# Side-chain swaps in a minibinder against a bacterial cupin

An arginine on a strand of the target, a bacterial cupin, offers a binder both a backbone to pair with and a long, charged side chain to lean against. Nearby lie a proline-and-tyrosine patch, a loop of small residues and several acidic groups. All structures and binding outcomes here are computed, not measured.

Target sequence: MPDLARLRADQTTDDQASPSVPYYHMWTGPGGVSRLNPAAMTGFGQKSVGGGAAPQWLRPFPGEVEAVSFAVLPVGWVGEWHESPKPQWVVPLSGRWFLETMDGVRAEMGPGDLHFGQDQETNGEKGHRSGQIGDEPCVQLIVQFRVSPGAATPEPF

Starting 86-residue minibinder: QVDKDKNNLYLHIIIRKKGKKYWVFEYVVKYDPKSKSFVLKRVYQGVLKSEEEMLKEVMKVVKKQEKEAKKEGLKFVILVNYYNLD

Computed backbone of the complex, before any changes:
Amino acid sequence: MPDLARLRADQTTDDQASPSVPYYHMWTGPGGVSRLNPAAMTGFGQKSVGGGAAPQWLRPFPGEVEAVSFAVLPVGWVGEWHESPKPQWVVPLSGRWFLETMDGVRAEMGPGDLHFGQDQETNGEKGHRSGQIGDEPCVQLIVQFRVSPGAATPEPF
Amino acid sequence: QVDKDKNNLYLHIIIRKKGKKYWVFEYVVKYDPKSKSFVLKRVYQGVLKSEEEMLKEVMKVVKKQEKEAKKEGLKFVILVNYYNLD
Repeated sequence: MPDLARLRADQTTDDQASPSVPYYHMWTGPGGVSRLNPAAMTGFGQKSVGGGAAPQWLRPFPGEVEAVSFAVLPVGWVGEWHESPKPQWVVPLSGRWFLETMDGVRAEMGPGDLHFGQDQETNGEKGHRSGQIGDEPCVQLIVQFRVSPGAATPEPF
Repeated sequence: QVDKDKNNLYLHIIIRKKGKKYWVFEYVVKYDPKSKSFVLKRVYQGVLKSEEEMLKEVMKVVKKQEKEAKKEGLKFVILVNYYNLD
């Protein structure tokens, strides 16, 4: 079946451009003020991950993962101001929630969104505020790093 | 840091170009008196295969959001971050 392999290779040449994935970045900005910025992830490389699989685009995050957790924000839950305990990805799996930073910016997120939060060392350890939105609990996957893989800039990745 | 104005509707457009492909993400930012914060919402995400297609889709969202700003009595402000990765 050499013709099928040749056809598949030809059909994939137009997809060689590296993709971009949207996220929000929350970090401690100048003056100890937490900030929130919409960003677009880059740095994907095309790799085969084994088993003869066709290549896919991967963007690794180097560093030590400290914990992987699931959180559930009940309907009506609103948290107090606090800092992210570690540099972390938060990925909503169902339901909706919001983040609010000290500069008065708020992002509302649901499935398909994610944010990286590293708002440690804020003024008064104030950090951010968050809460559940809508009729359903917000179920989240959280991945925490020992040391942040990203710079304290608006678009680290 | 850009100071935000409660009387503005901001359309923040992120465009990343590599080769003939354009990744476009657009966000509306405006003040919500109920939450006393500037609420950021993504209103467009797409990948366009030419500059012509990219401009057409961007302008559709721009026109829609300009109309929404006028309906709410807000000034319309566009912020563009364009990244050419070639």

The binder's third strand pairs with the backbone of target Gly104 and Arg106. Its second strand lays aromatic rings across target Ala17 to Tyr24, while binder Arg16 and Arg42 form salt bridges with target Glu155 and Asp113, respectively. Each trial modifies the incumbent, the best design so far.

## Trial 1

Swapping Phe25 to Met and Tyr83 to His gives a comparable predicted binder. Methionine still covers target Pro22 and Ala40 but leaves Ser20, and histidine drops the hydrogen bond to target Glu155. Neither lost contact appears essential, and the starting design remains the incumbent.

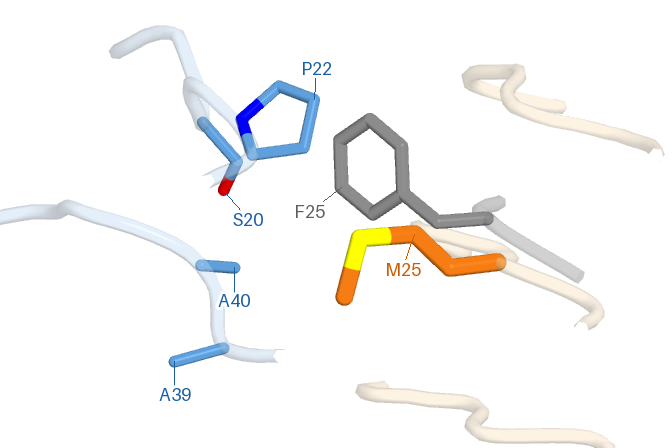
Phe25 to Met near target Ser20, Pro22 and Ala40, with the old side chain gray, the new one orange and target residues blue. Throughout, dashed lines are the polar contacts of just the one model drawn; the discussion ignores those that don't recur across predictions.

## Trial 2

Lys4 to Val with Leu40 to Ile leaves predicted binding about level. Binder position 4 lets go of target Val105, while isoleucine reaches it and preserves leucine's contacts. The changes may offset each other, and neither is kept.

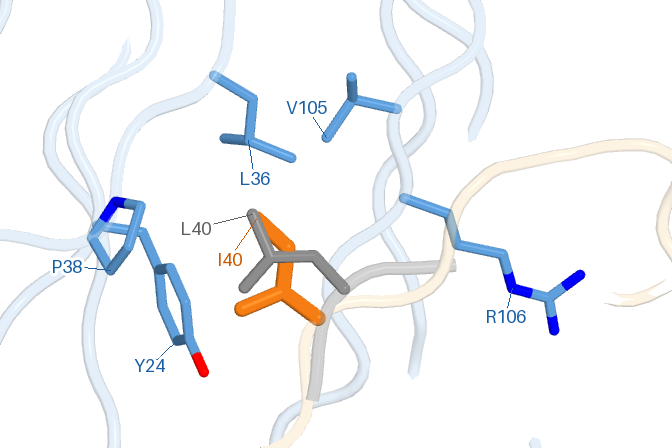
Leu40 to Ile among target Tyr24, Pro38, Val105 and Arg106.

## Trial 3

With Gln1 to Asn and Phe25 to Tyr, the variant is a similar predicted binder and is set aside. Asparagine retains the hydrogen bond to target Arg35, and tyrosine adds hydrogen bonding to target Ser20. That bonding may only repay the cost of removing water from the hydroxyl.

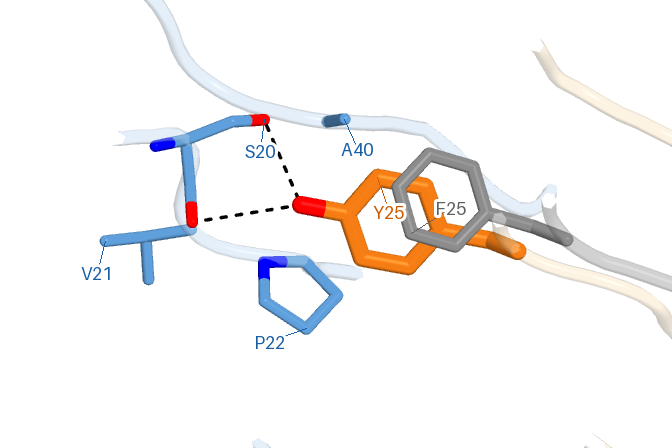
Phe25 to Tyr beside target Ser20, Val21, Pro22 and Ala40.

## Trial 4

Phe38 to Ala, Val39 to Asp and Gln45 to Ile make a poorer predicted binder. The original third-strand residues meet target Gly104, Arg106, Glu108 and Pro22. The variant cannot be placed reliably, so explanations are tentative: aspartate suits strands poorly and might repel Glu108.

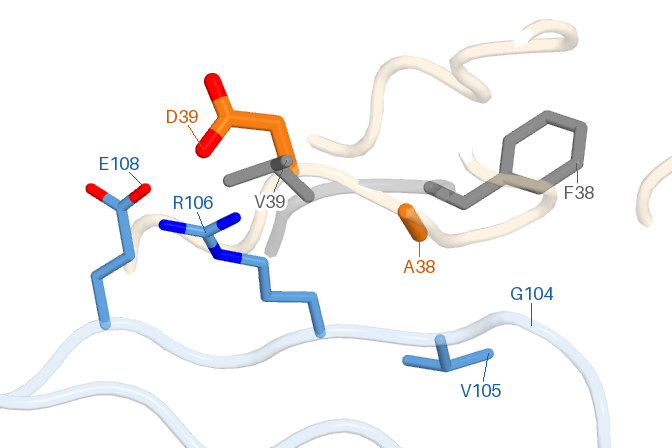
Phe38 to Ala and Val39 to Asp, overlaid on the incumbent's pose near target Gly104, Arg106 and Glu108.

## Trial 5

Ser35 to Arg and Tyr83 to Arg yield a far better predicted binder, which becomes the incumbent. Binder Arg83 replaces a hydrogen bond to target Glu155 with a salt bridge. Binder Arg35 bridges to target Glu108, despite sitting near the target's positive Arg106. The binder shifts, and its Arg16 loses a hydrogen bond to target Ala40. Charge pairing plausibly explains the gain, though neither swap is tested alone.

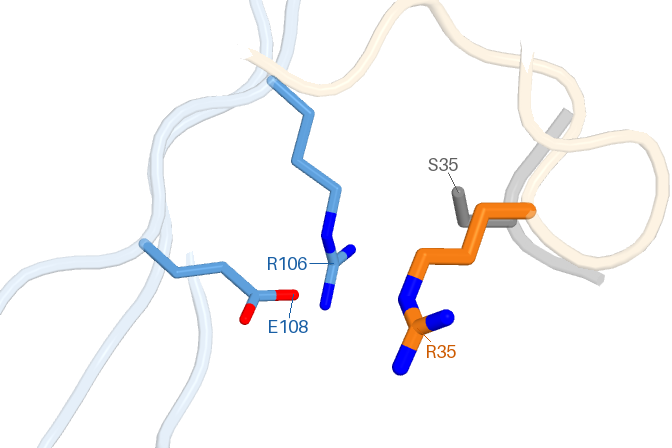
Ser35 to Arg beside target Arg106 and Glu108.

## Trial 6

Combining Phe25 to Trp, Tyr27 to Trp and Ser37 to Tyr produces a much poorer predicted binder. Trp27 gains a hydrogen bond to target Tyr24 and Tyr37 rests against target Arg106, but position 25 loses target Val21. As the binder moves, its Ile14 also leaves target Pro38. The larger rings may disturb the sheet's fit.

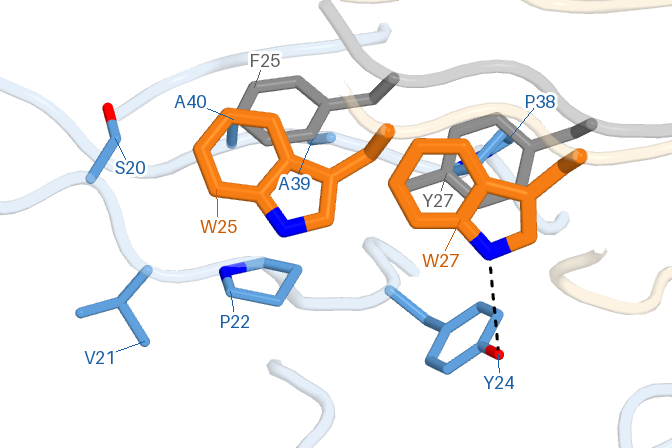
Tyr27 to Trp and Phe25 to Trp over target Val21, Pro22, Tyr24 and Pro38.

## Trial 7

After Ile14 to Val, Phe25 to Ile and Arg42 to Ala, the design is a far poorer predicted binder. No dependable bound arrangement emerges. Alanine cannot maintain the salt bridge to target Asp113, and the smaller hydrophobic residues probably cover target Pro22 and Pro38 less fully.

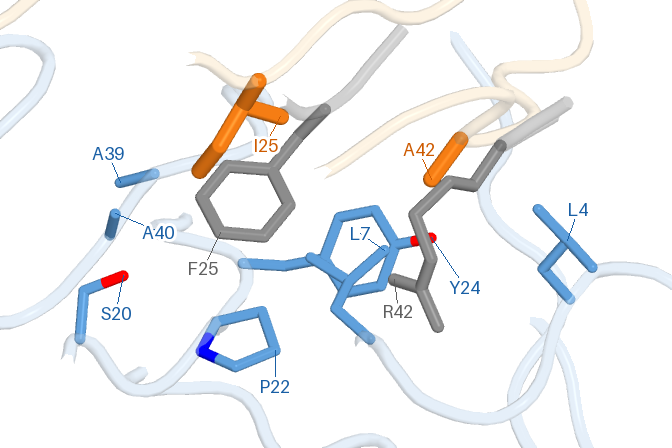
Phe25 to Ile and Arg42 to Ala with target Ser20, Pro22, Tyr24 and Ala40.

## Trial 8

The variant carrying Arg16 to Thr, Phe38 to Val and Asn81 to Tyr is a much poorer predicted binder. Its placement is uncertain, leaving the new contacts unknown. Losing the salt bridge from binder Arg16 to target Glu155 is one possible cause, and added bulk at position 81, near that glutamate, is another.

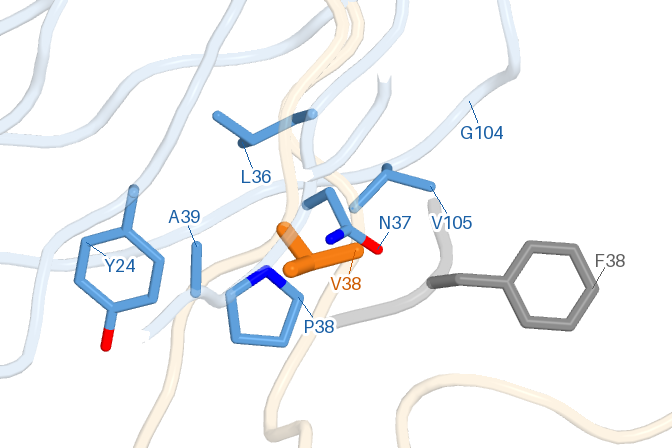
Phe38 to Val, superimposed on the incumbent's pose, with target Tyr24, Pro38, Gly104 and Val105.

## Trial 9

Leu40 to Val plus Arg42 to Phe results in a far poorer predicted binder. Valine keeps the backbone pairing with target Arg106. Phenylalanine gives up the salt bridge to target Asp113 and settles against Pro22, Tyr24, Pro38 and Ala39 as the binder shifts. The added hydrophobic contact apparently cannot compensate for the lost charge pair and altered fit.

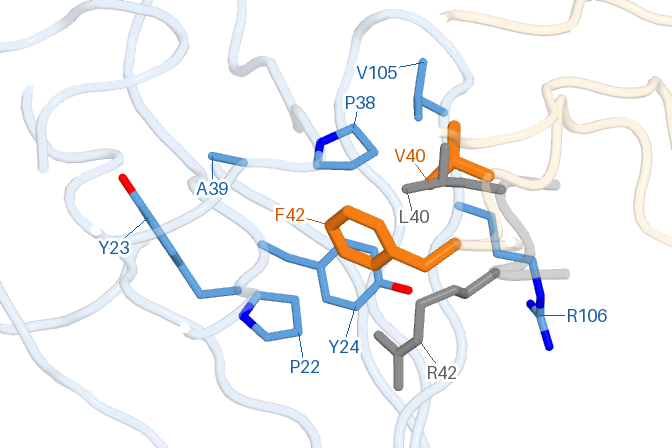
Leu40 to Val and Arg42 to Phe near target Pro22, Tyr24, Pro38 and Arg106.

## Trial 10

Lys18 to Arg, Trp23 to Phe and Phe38 to Leu give a poorer predicted binder. Binder positions 18 and 23 both lose target Ala17, while Leu38 preserves the strand pairing and touches target Val105. Thinner coverage of the target loop may contribute, but the effects cannot be separated.

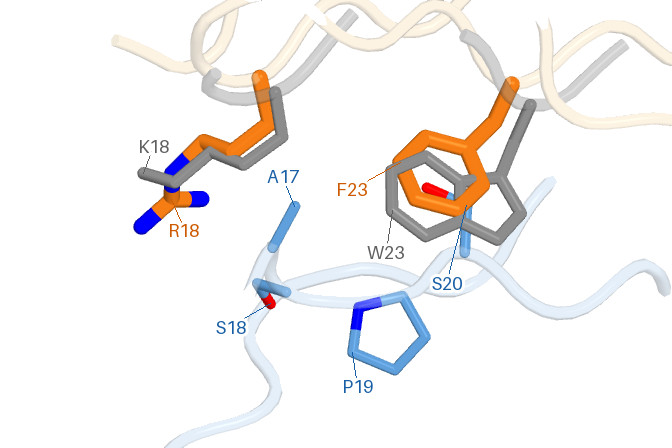
Trp23 to Phe and Lys18 to Arg along target Ala17 to Ser20.

## Trial 11

Changing Phe38 to Glu and Arg83 to Tyr makes the design a much poorer predicted binder, with no trustworthy docked position. The reversion removes a salt bridge to target Glu155, while glutamate would bring charge beside the target's nonpolar Gly104 and Val105. Either could be costly.

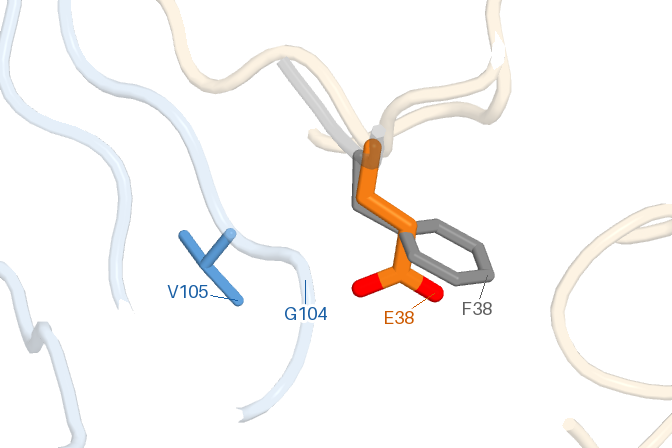
Phe38 to Glu, laid onto the incumbent's pose beside target Gly104 and Val105.

## Trial 12

Lys18 to Ser, Gly19 to Lys and Val39 to Met produce a better predicted binder, and all carry forward into the new incumbent. The short serine keeps lysine's contacts and adds a hydrogen bond to the backbone of the target's own Ser18. Lys19 reaches target Ala17, where glycine has no lasting contact, and Met39 extends across target Arg106 to Glu108. The benefit may be shared among these additions.

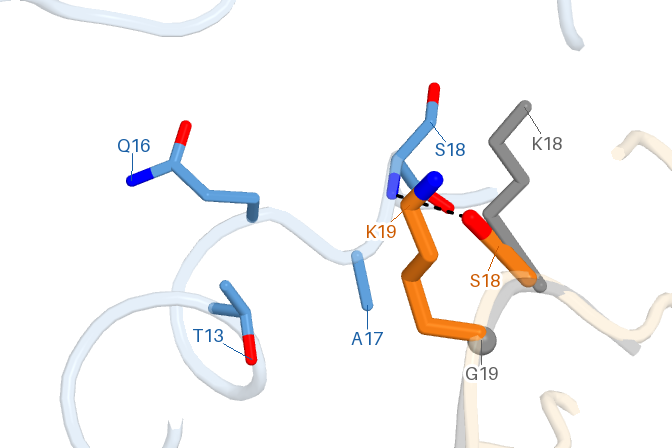
Lys18 to Ser and Gly19 to Lys near target Gln16, Ala17 and Ser18.

## Trial 13

Arg35 to Ser, Ser37 to Ala and Leu85 to Val leave predicted binding essentially unchanged, so the incumbent stays. Ser35 only grazes target Arg106, position 37 remains peripheral, and Val85 still meets target Thr42. Binder Arg35, which no longer bridges to target Glu108 in this incumbent, seems dispensable here.

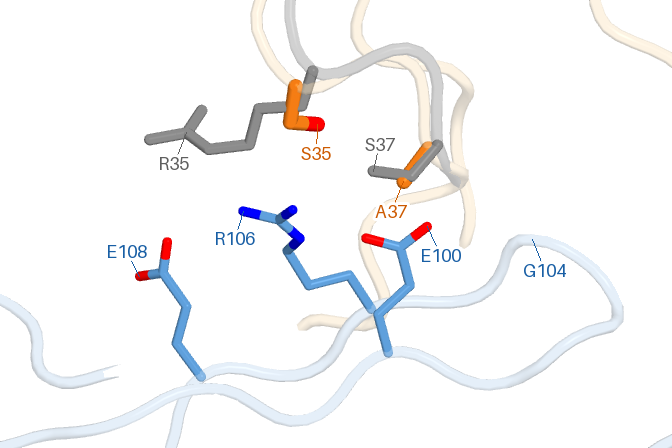
Ser37 to Ala and Arg35 to Ser near target Glu100, Arg106 and Glu108.

## Trial 14

With Gln1 to Tyr, His12 to Val and Trp23 to Met, the design is a roughly equal predicted binder and is not adopted. Methionine loses target Ala17 but covers Ser18 through Ser20. Tyr1 leans on target Arg35, Val12 skims target Pro38, and binder Asn81 gains a hydrogen bond to target Glu155, perhaps balancing the loss.

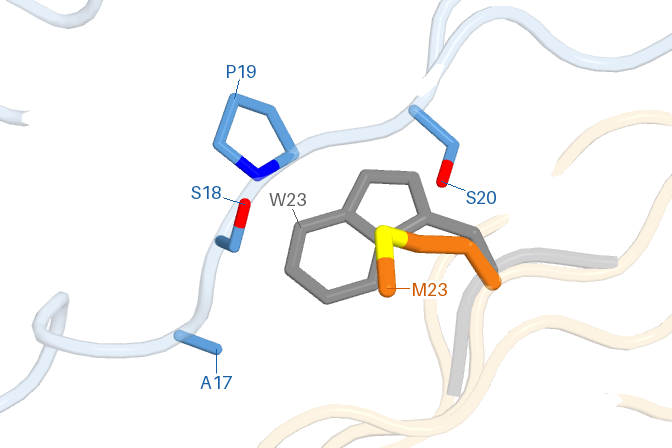
Trp23 to Met against target Ala17 to Ser20.

## Trial 15

Trp23 to Asn, Phe38 to Tyr and Leu40 to Tyr add up to a poorer predicted binder. Asparagine bonds to the backbone of target Ser20 but leaves Ala17 through Pro19. Both tyrosines maintain strand pairing, though Tyr38 loses its packing against target Gly104 and Val105, and Tyr40 trades target Ala107 for Asn37. Polarity at binder position 23 or bulk at 40 could be responsible.

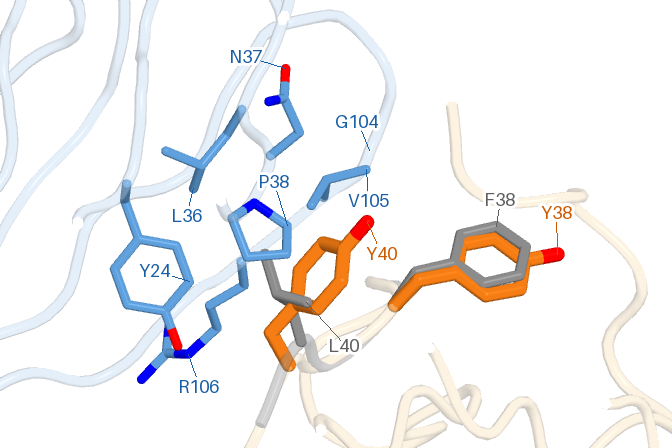
Leu40 to Tyr and Phe38 to Tyr among target Tyr24, Asn37, Pro38 and Val105.

## Trial 16

Arg35 to Leu and Met39 to Gln give a predicted binder on a par with the incumbent, which remains. Leucine stays against target Arg106 without the like charge. Glutamine hydrogen-bonds to that arginine but loses target Glu108. Both positions appear to accept varied chemistry.

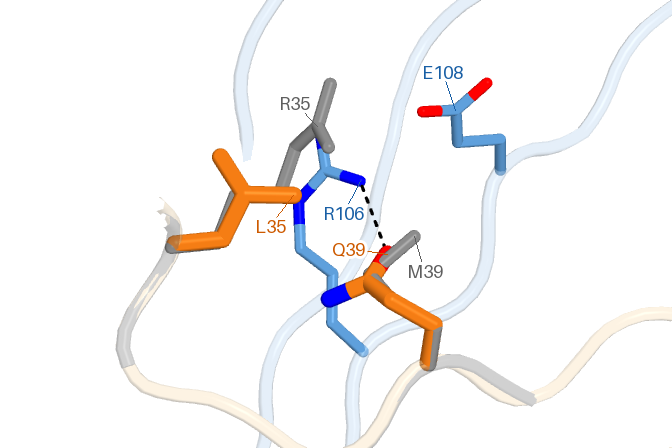
Met39 to Gln and Arg35 to Leu beside target Arg106 and Glu108.

## Trial 17

Swapping Phe38 to Tyr and Arg42 to Lys makes little difference to predicted binding, and neither is retained. Tyrosine again keeps the backbone pairing while losing packing. Lysine preserves the salt bridge to target Asp113, suggesting that charge matters more here than arginine's shape.

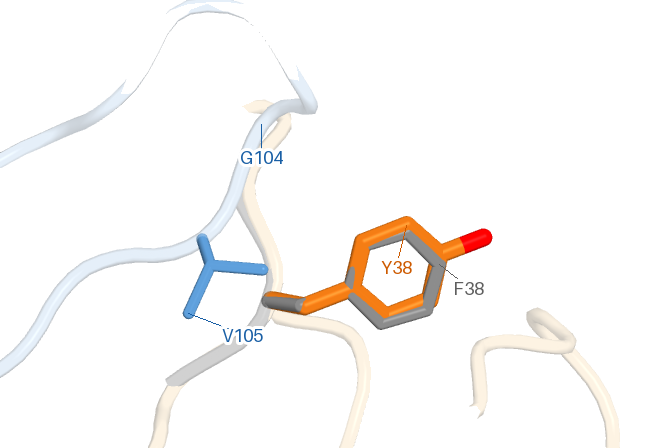
Phe38 to Tyr next to target Gly104 and Val105.

## Trial 18

Lys20 to Arg, Trp23 to Val and Met39 to Tyr yield neither a better nor a poorer predicted binder, so the incumbent holds. Position 20 loses a faint contact with target Asp14, valine reaches only target Ser20, and tyrosine merely brushes target Arg106. The contacts do not explain why these losses are tolerated.

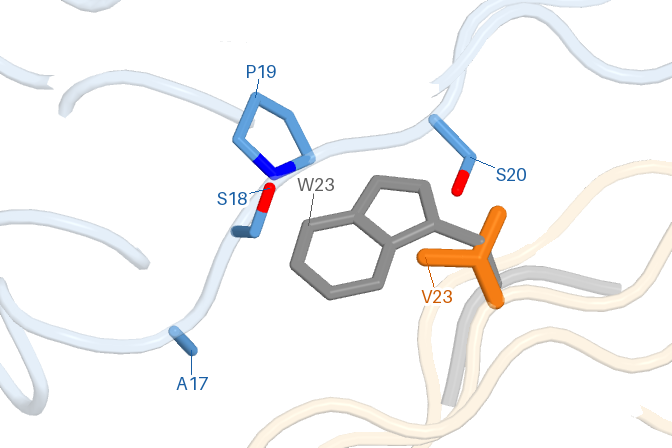
Trp23 to Val alongside target Ala17 to Ser20.

## The resulting design

The best of the series is the trial 12 variant, a far better predicted binder than the start, with a confidently modelled interface. It carries Lys18 to Ser, Gly19 to Lys, Ser35 to Arg, Val39 to Met and Tyr83 to Arg.

Final sequence: QVDKDKNNLYLHIIIRKSKKKYWVFEYVVKYDPKRKSFMLKRVYQGVLKSEEEMLKEVMKVVKKQEKEAKKEGLKFVILVNYRNLD

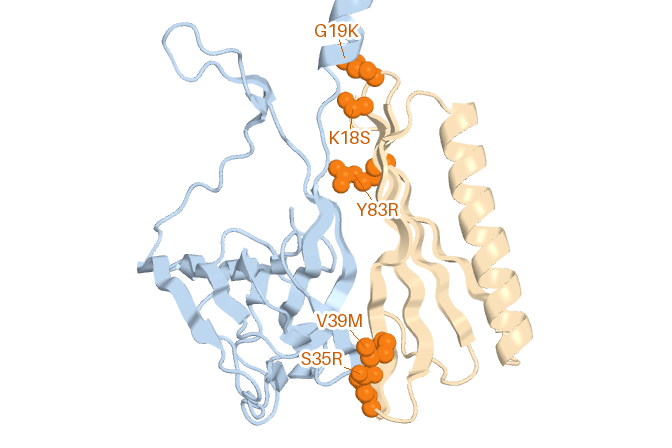
The final complex, with the target pale blue, the binder pale orange and side chains that differ from the start as orange spheres.

## What this target wants

Because every trial combines swaps, preferences at single positions are inferences. The predictions favor positive side chains facing the target's acids: binder Arg16 and Arg83 at Glu155, and arginine or lysine at binder position 42 for Asp113.

They also favor a strand paired with target Gly104 and Arg106, with phenylalanine or tyrosine at binder position 38 and leucine or isoleucine at 40. Binder Ile14, Phe25 and Tyr27 cover the patch around target Pro22 and Pro38, with methionine or tyrosine also tolerated at 25. Binder Ser18, Lys19 and a nonpolar residue at 23 suit the target loop, while positions 35 and 39 are more permissive.

The predictions argue against removing the salt bridges to Asp113 and Glu155, placing acids at binder positions 38 or 39, shrinking the side chain at 38, or enlarging 25 and 27 together to tryptophan.